Researcher: Which surface does the binder cover? The target is a bacterial UPF0033 domain-containing protein, and the binder is an 80-residue minibinder.

Target sequence: MTGVSRDQLRAEKTLDVRGLFNPIDCRSLGVIKLALQDMRPGQVLEVLANRFQQREIQAWVRKFSHRLLREVDEQGLVRIYIEKGR

Starting design: MSEREIRRFAERFRPPFMRKARRFFYGEGNREALEELNRYGDRIYRALERFLRRRGVSRREAPSVIFRFRRILMRWLFEN

A model of the two together, with the target as the first chain:
């Protein structure tokens, strides 16, 4: 199993939500939702997050029927690739 | 501070938080709706900080309590 096809993922947008941390964190999820609303199904959003945000983004992606394509943890910088669903 | 105490404190915010969260996430998700949700979240956070101070929660314990409080809200929002 190689990640070569995954390494060729091209994000339509990149969104850095690390600076939006709030203990009651609807800011990061909110901007992710808004970004995806402006995208077409099949397009990919790259989200730069910290590890504390990762599980919540995963849950949101699942809840709202988008597809989580890849997650890469680079020493606490988590790159999350989300494919716009419907 | 116990999970039950944290949940009891959180429950007072649940109806307005969920109304605003549902409007943004499940309804028309525009910037105004997001700003309203975020403003209410800021009010919740300030209330939580006051609550922790009144209960004498130490600076060492506070981050853990805040994290557990957050998980309760996220469970309401994203789990059945």

Modeller: It covers a target loop from Phe21 to Cys26, the helix that follows, and a helical face bearing Glu56, Trp60, Lys63 and Phe64. The surface mixes hydrophobic side chains with charged ones. All structures and effects here are computed predictions, untested by experiment.

Researcher: Each trial builds on the best design so far. What comes of changing binder Asn80 to Gln?

Modeller: It is expected to help, and Gln80 is carried forward. At the binder's tail, Asn only grazes target Lys63, whereas Gln makes a backbone hydrogen bond with it. The longer residue may let the tail settle more favorably.

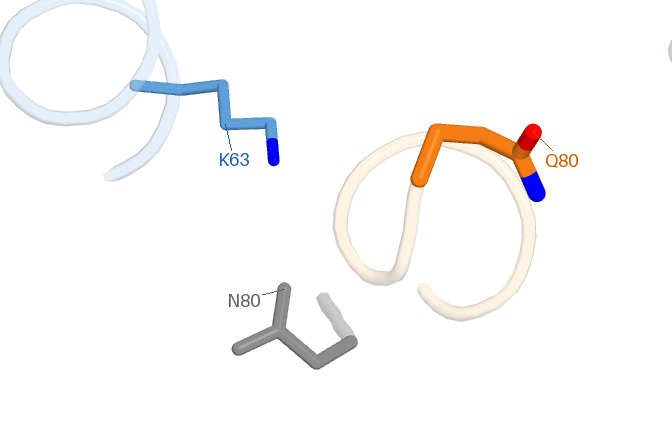
Asn80 to Gln near target Lys63, with the old binder laid onto the new pose, the old side chain gray, the new one orange and target residues blue. The close-ups each come from a single predicted structure, whose polar contacts are dashed; the discussion ignores those that don't recur across predictions.

Researcher: And Phe25 to Trp with Arg31 to Pro?

Modeller: The pair is predicted to be harmful and is dropped. In the binder's first helix, Phe25 rests against target Cys26, Leu29, Lys33 and Trp60. Trp adds Gly30, but binder Phe17 loses target Cys26 and binder Tyr26 loses target Lys63. Pro31, in the second helix, touches target Leu34 as Arg does. Either substitution could be responsible.

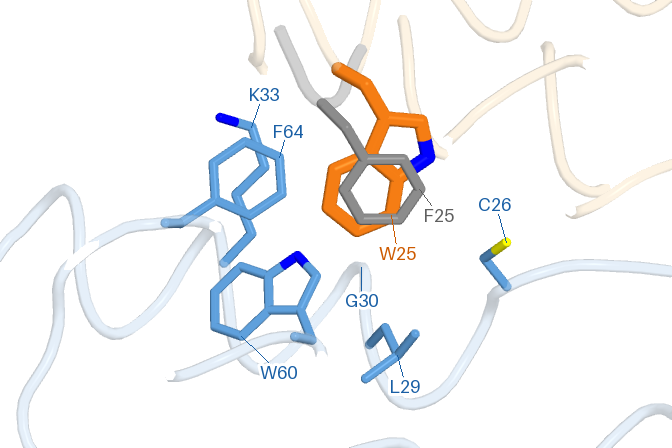
Phe25 to Trp, with target Cys26, Leu29, Gly30, Lys33, Trp60 and Phe64.

Researcher: What about Phe25 to Trp alone?

Modeller: That is also expected to hurt, so Phe stays. Trp again reaches target Gly30, and binder Phe17 and Tyr26 lose the same contacts without any proline. The larger ring probably makes room for itself at its neighbors' expense.

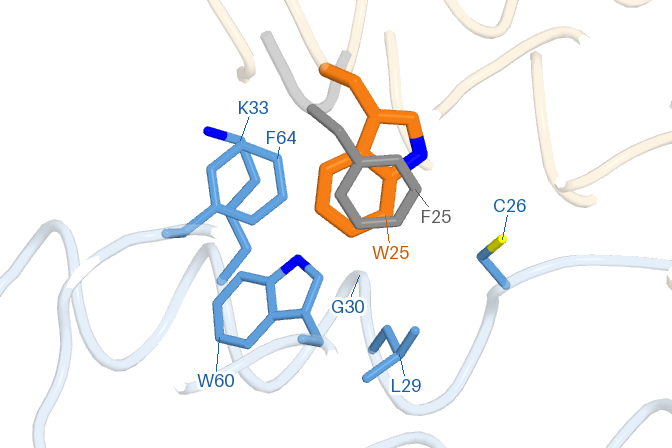
Phe25 to Trp, with target Cys26, Leu29, Gly30, Lys33, Trp60 and Phe64.

Researcher: How do Phe24 to Met and Ile44 to Val fare together?

Modeller: They are predicted to be helpful, and both are kept. Met24, in the first helix, retains Phe's contacts with target Gly30, Lys33 and Leu34. It gains a backbone hydrogen bond with Lys33, as does binder Phe25. Val44, in the second helix, meets target Ile24 just as Ile does. Flexible Met may let the backbone sit better, though this trial cannot divide the credit.

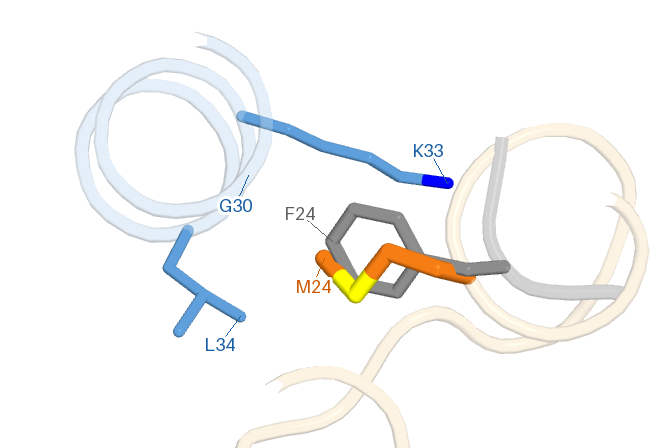
Phe24 to Met, with target Gly30, Lys33 and Leu34.

Researcher: What happens with Asp42 to Glu and Met74 to Phe?

Modeller: These are expected to hurt, and neither is adopted. Glu42, in the second helix, preserves the salt bridge with target Arg27 but loses Asp's hydrogen bond to target Asn22. In the third helix, Phe74 touches target Glu56 where Met touches Cys26. Binder Arg70 also loses hydrogen bonds to the target backbone at Asn22 and Asp25. A loosened polar network is a plausible cause.

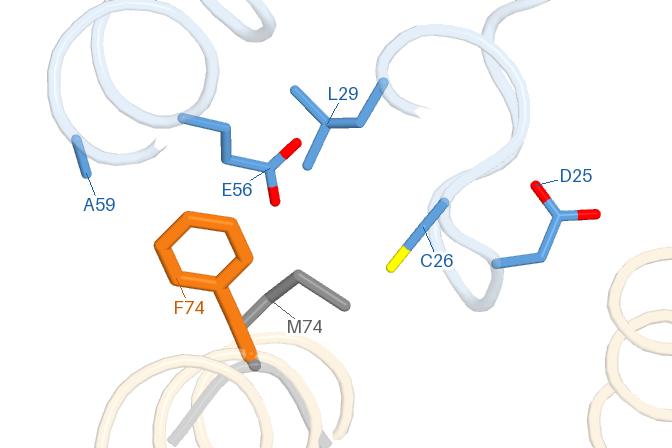
Met74 to Phe, with target Asp25, Cys26, Leu29, Glu56 and Ala59.

Researcher: And Met24 to Phe with Leu48 to Met?

Modeller: The combination is predicted to be very harmful and is discarded. Phe24 covers the same target residues as Met, but binder positions 24 and 25 lose their backbone hydrogen bonds with target Lys33. Position 48, in the second helix, only brushes target Ile24 either way. The lost bonds may contribute, but hardly explain so large a drop.

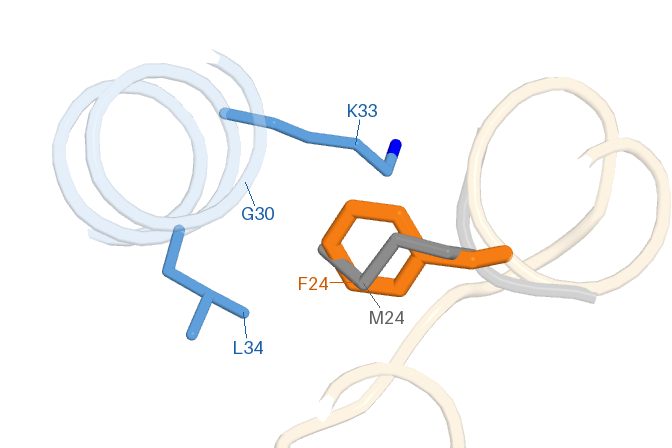
Met24 to Phe, with target Gly30, Lys33 and Leu34.

Researcher: Suppose we combine Met24 to Ile, Phe25 to Trp, Glu28 to Asp and Phe78 to Leu?

Modeller: That is expected to hurt badly, so none is retained. Ile24 keeps the backbone bond with target Lys33 but gives up Met's packing, while Trp25 loses its own backbone bond there. Asp28, in the binder's loop, only skims target Gln37. Leu78, in the third helix, no longer reaches target Trp60. Poorer hydrophobic coverage may matter, though the blame cannot be assigned to one substitution.

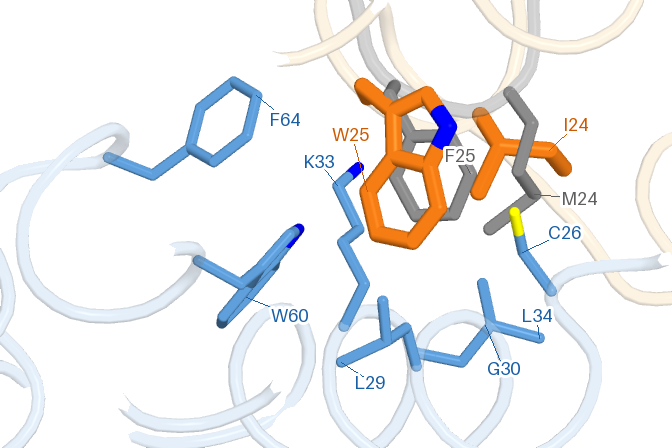
Phe25 to Trp and Met24 to Ile, with target Leu29, Gly30, Lys33, Leu34 and Trp60.

Researcher: What about Gly29 to Tyr with Met74 to Arg?

Modeller: A very harmful effect is predicted, and both are rejected. Beforehand, binder Gly29 makes a backbone hydrogen bond with target Gln37, and Met74 lies against target Cys26. The variant cannot be placed reliably on the target, so its contacts are unknown.

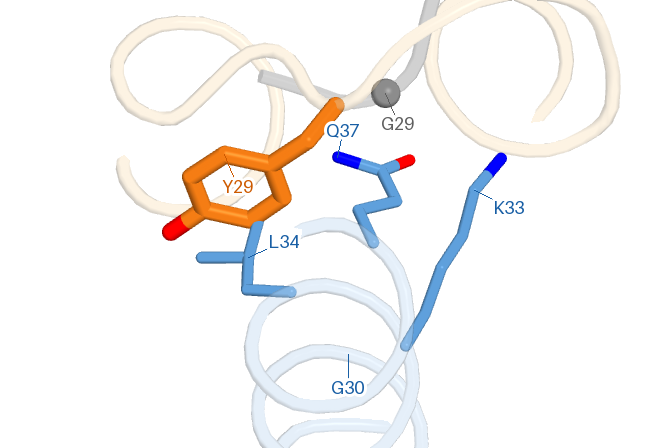
Gly29 to Tyr, laid onto the earlier design's pose, with target Gly30, Lys33, Leu34 and Gln37.

Researcher: And Gly29 to Tyr by itself?

Modeller: Even alone it is expected to hurt severely, so Gly stays. Again there is no trustworthy pose. Gly29 lies in the loop between the first and second helices. Glycine permits backbone angles that other residues resist, so Tyr may distort the turn that meets target Gln37, or simply lack room.

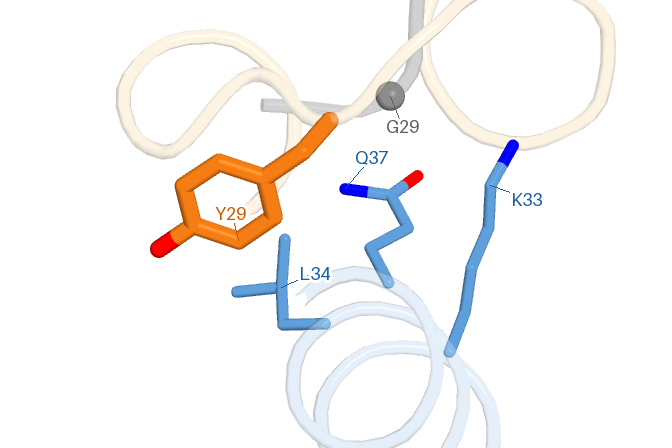
Gly29 to Tyr, laid onto the earlier design's pose, with target Lys33, Leu34 and Gln37.

Researcher: What does Glu28 to Arg do?

Modeller: It is predicted to be harmless but no real gain, so Glu remains. Glu28 only skirts target Lys33 and Gln37, while Arg lies against Gln37 without forming a salt bridge. Binder Leu37 gains target Cys26 and binder Arg31 loses target Leu34, changes that may roughly cancel.

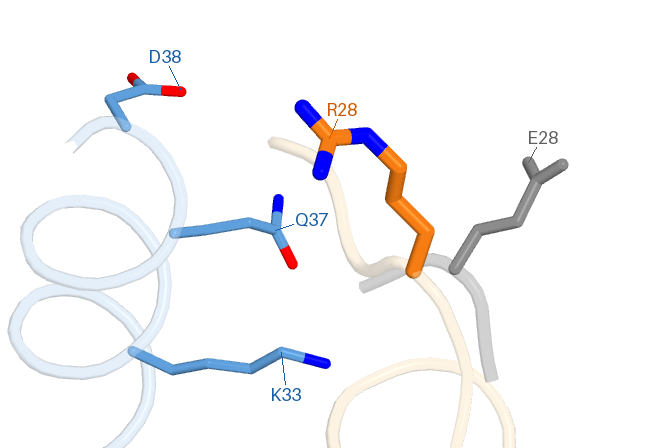
Glu28 to Arg, with target Lys33, Gln37 and Asp38.

Researcher: How does Phe25 to Trp fare with Met24 and Val44 present?

Modeller: Here it is expected to hurt greatly, and Phe is retained. Trp reaches target Phe64 but loses Cys26 and the backbone bond with Lys33. Binder Met24 comes away from target Gly30 and Leu34, and binder Arg71 ends up near the like-charged target Arg55. Once more, the bigger ring seems to disturb its surroundings.

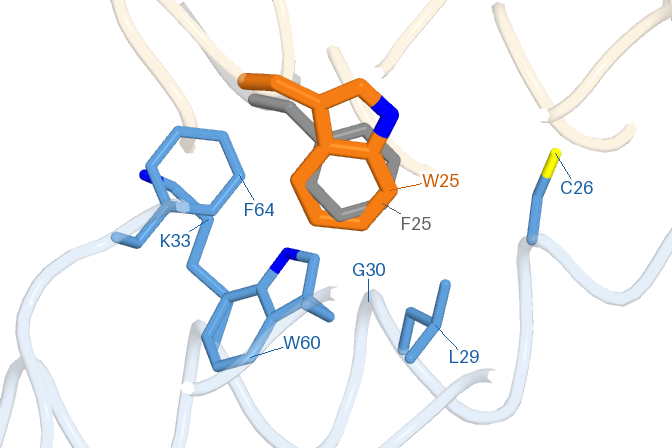
Phe25 to Trp, with target Cys26, Leu29, Gly30, Lys33, Trp60 and Phe64.

Researcher: And Phe17 to Leu?

Modeller: The prediction is that it is very harmful, so it is dropped. Phe17, in the first helix, has only slight contact with target Ile24 and Cys26, and Leu actually sits more closely against Ile24. However, binder Arg70 loses its hydrogen bond to the backbone of target Asp25, and binder Phe78 shifts its contacts. Perhaps the ring supports the binder's own core, since its direct contacts do not explain the loss.

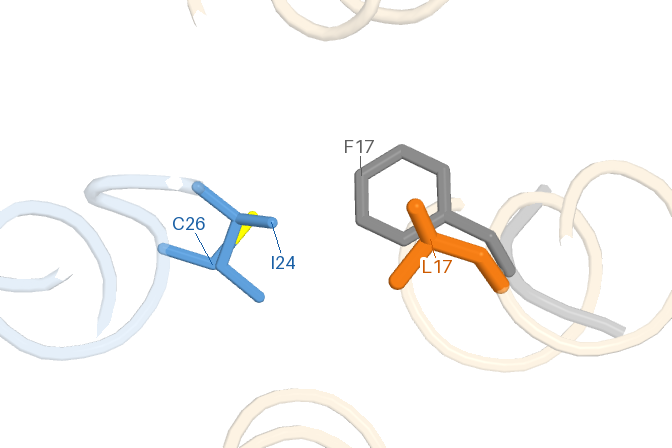
Phe17 to Leu, with target Ile24 and Cys26.

Researcher: What about Met24 to Phe with nothing else changed?

Modeller: It is expected to hurt, and Met stays. Phe still touches target Gly30, Lys33 and Leu34, but the backbone bonds from binder positions 24 and 25 to Lys33 disappear. In this setting, Met appears to allow the better backbone fit. The drop is smaller than with Leu48 to Met included, suggesting that substitution carries its own cost.

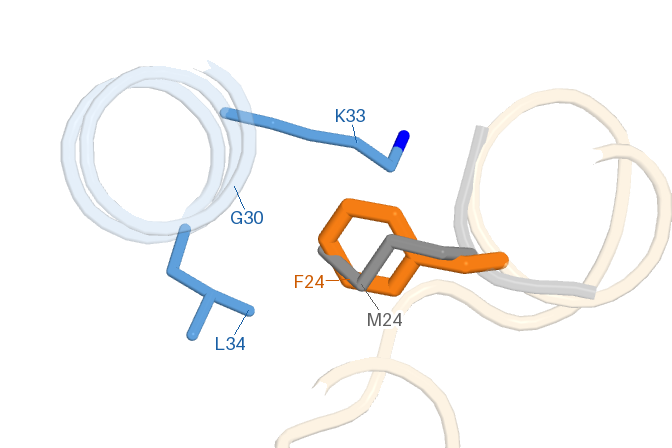
Met24 to Phe, with target Gly30, Lys33 and Leu34.

Researcher: What follows from Phe17 to Ala, Asn30 to Gln, Asp42 to Lys and Phe69 to His?

Modeller: Together they are predicted to be highly harmful, and all are discarded. No dependable pose emerges. Lys42 puts a positive charge where Asp pairs with target Arg27. His69 makes a third-helix contact with target Ile24 more polar, and Ala17 removes a large ring. Loop residue Asn30 only grazes target Leu34 to begin with. Several causes are plausible, and none is isolated.

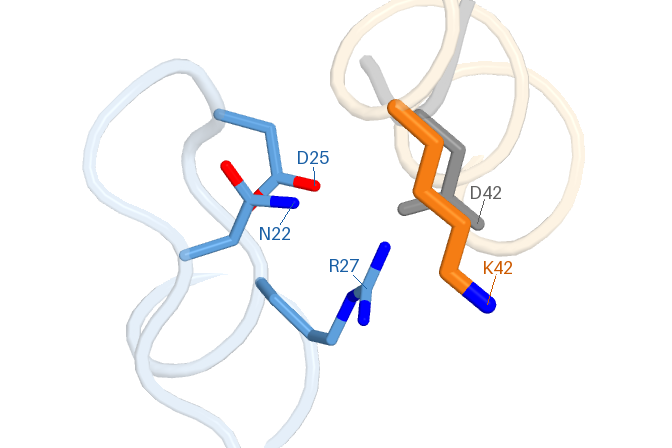
Asp42 to Lys, laid onto the earlier design's pose, with target Asn22, Asp25 and Arg27.

Researcher: And Phe25 to Tyr, Glu28 to Ala, Leu34 to Arg and Tyr45 to Phe?

Modeller: This set is expected to hurt badly and is not kept. Its placement is too uncertain to read contacts from. Binder Leu34, in the second helix, ordinarily rests on target Gly30, Val31 and Leu34, an unpromising place for a charge. Tyr25 adds a hydroxyl to another hydrophobic contact. Phe45 removes one beside target Pro23 and Ile24, and Ala28 trims a peripheral side chain. Their separate effects are unknown.

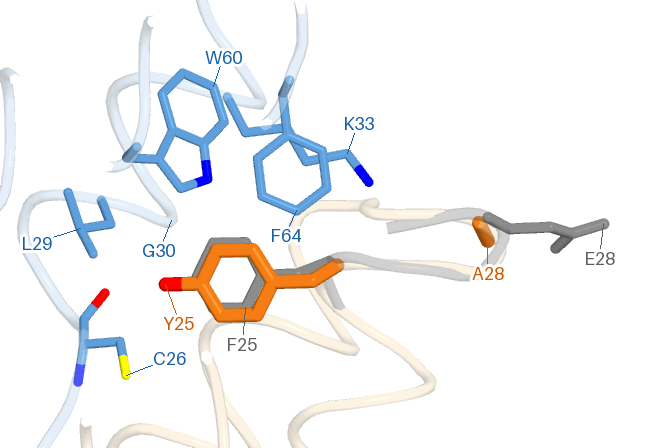
Phe25 to Tyr and Glu28 to Ala, laid onto the earlier design's pose, with target Cys26, Leu29, Lys33 and Trp60.

Researcher: What does Gly41 to Tyr do?

Modeller: It is predicted to be harmful, so Gly is kept. From the second helix, Gly41 scarcely reaches target Ile24 and Asp25. Tyr presses against both and against Cys26, but binder Val44 loses target Ile24 and binder Tyr45 loses target Pro23. The ring may overfill the gap.

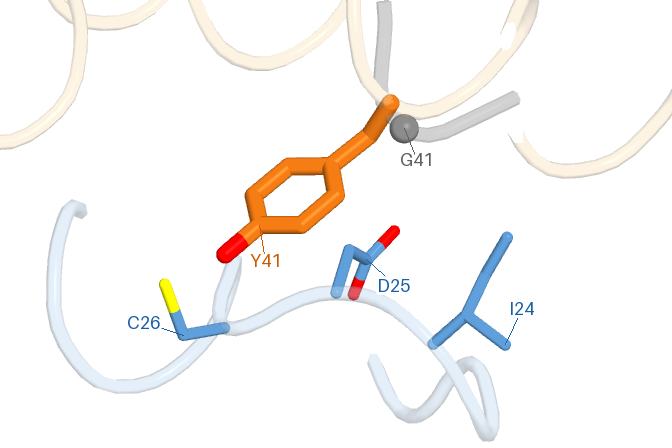
Gly41 to Tyr, with target Ile24, Asp25 and Cys26.

Researcher: What about Met24 to Phe, Glu28 to Arg, Asn30 to Thr and Gly41 to Leu?

Modeller: The group is expected to help, and all are carried forward. Arg28 now forms a salt bridge with target Asp38 and a hydrogen bond to the backbone of target Gln37. Leu41 rests against target Asp25, and binder Asn38 gains a hydrogen bond to the backbone of target Cys26. Thr30, like Asn, only brushes target Leu34. Phe24 lacks Met's backbone bond with target Lys33, but binder Phe25 keeps its own this time. Since Phe24 alone is unfavorable and Arg28 alone is neutral, the gain presumably comes from Leu41, Thr30 or the combination.

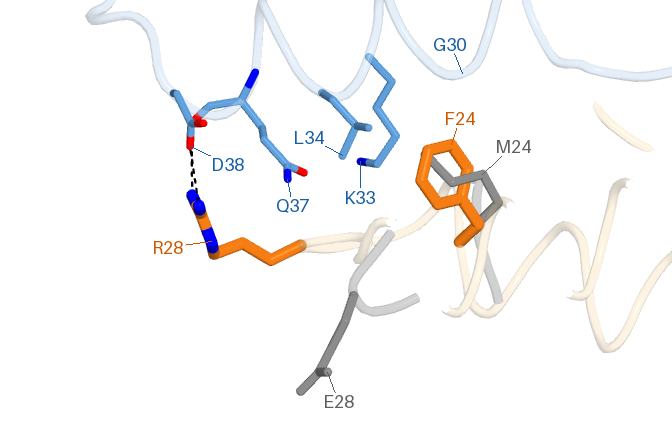
Met24 to Phe and Glu28 to Arg, with target Gly30, Lys33, Leu34, Gln37 and Asp38.

Researcher: Which design is best overall?

Modeller: That last one, predicted to be far better than the start, with a confidently modelled interface. It carries Arg28, Thr30, Leu41, Val44 and Gln80, and position 24 is back to Phe.

Final design: MSEREIRRFAERFRPPFMRKARRFFYGRGTREALEELNRYLDRVYRALERFLRRRGVSRREAPSVIFRFRRILMRWLFEQ

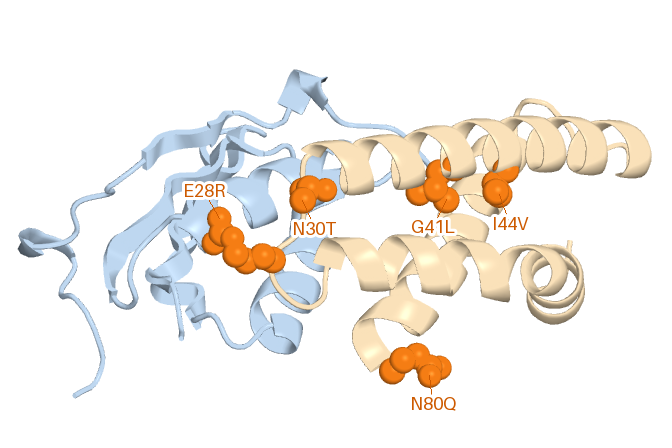
The final complex, with the target pale blue, the binder pale orange and side chains that differ from the start as orange spheres.

Researcher: So what does this target want from a binder?

Modeller: The predictions favor hydrophobic side chains of the right size. Binder Phe25 and Phe78 cover target Leu29 and Trp60, while binder Tyr45 and Phe69 meet target Ile24. Position 24 takes Met or Phe against target Gly30, Lys33 and Leu34, depending on the other substitutions. Binder Phe17 is worth preserving despite its slight direct contact, and Leu41 fits in the best design.

Around that packing, they favor matched polar groups. Binder Asp42 pairs with target Arg27, and binder Arg70 bonds to the target's loop backbone and Glu56. At the edges, binder Arg28 can reach target Asp38, Gly29 holds a backbone bond with target Gln37, and Gln80 makes one with target Lys63.

They disfavor Trp at 25, Tyr at 29 or 41 and Leu at 17. On weaker evidence from combined substitutions, they also argue against a positive charge at 34 or 42. Above all, they discourage gaining a contact at the cost of those its neighbors already make.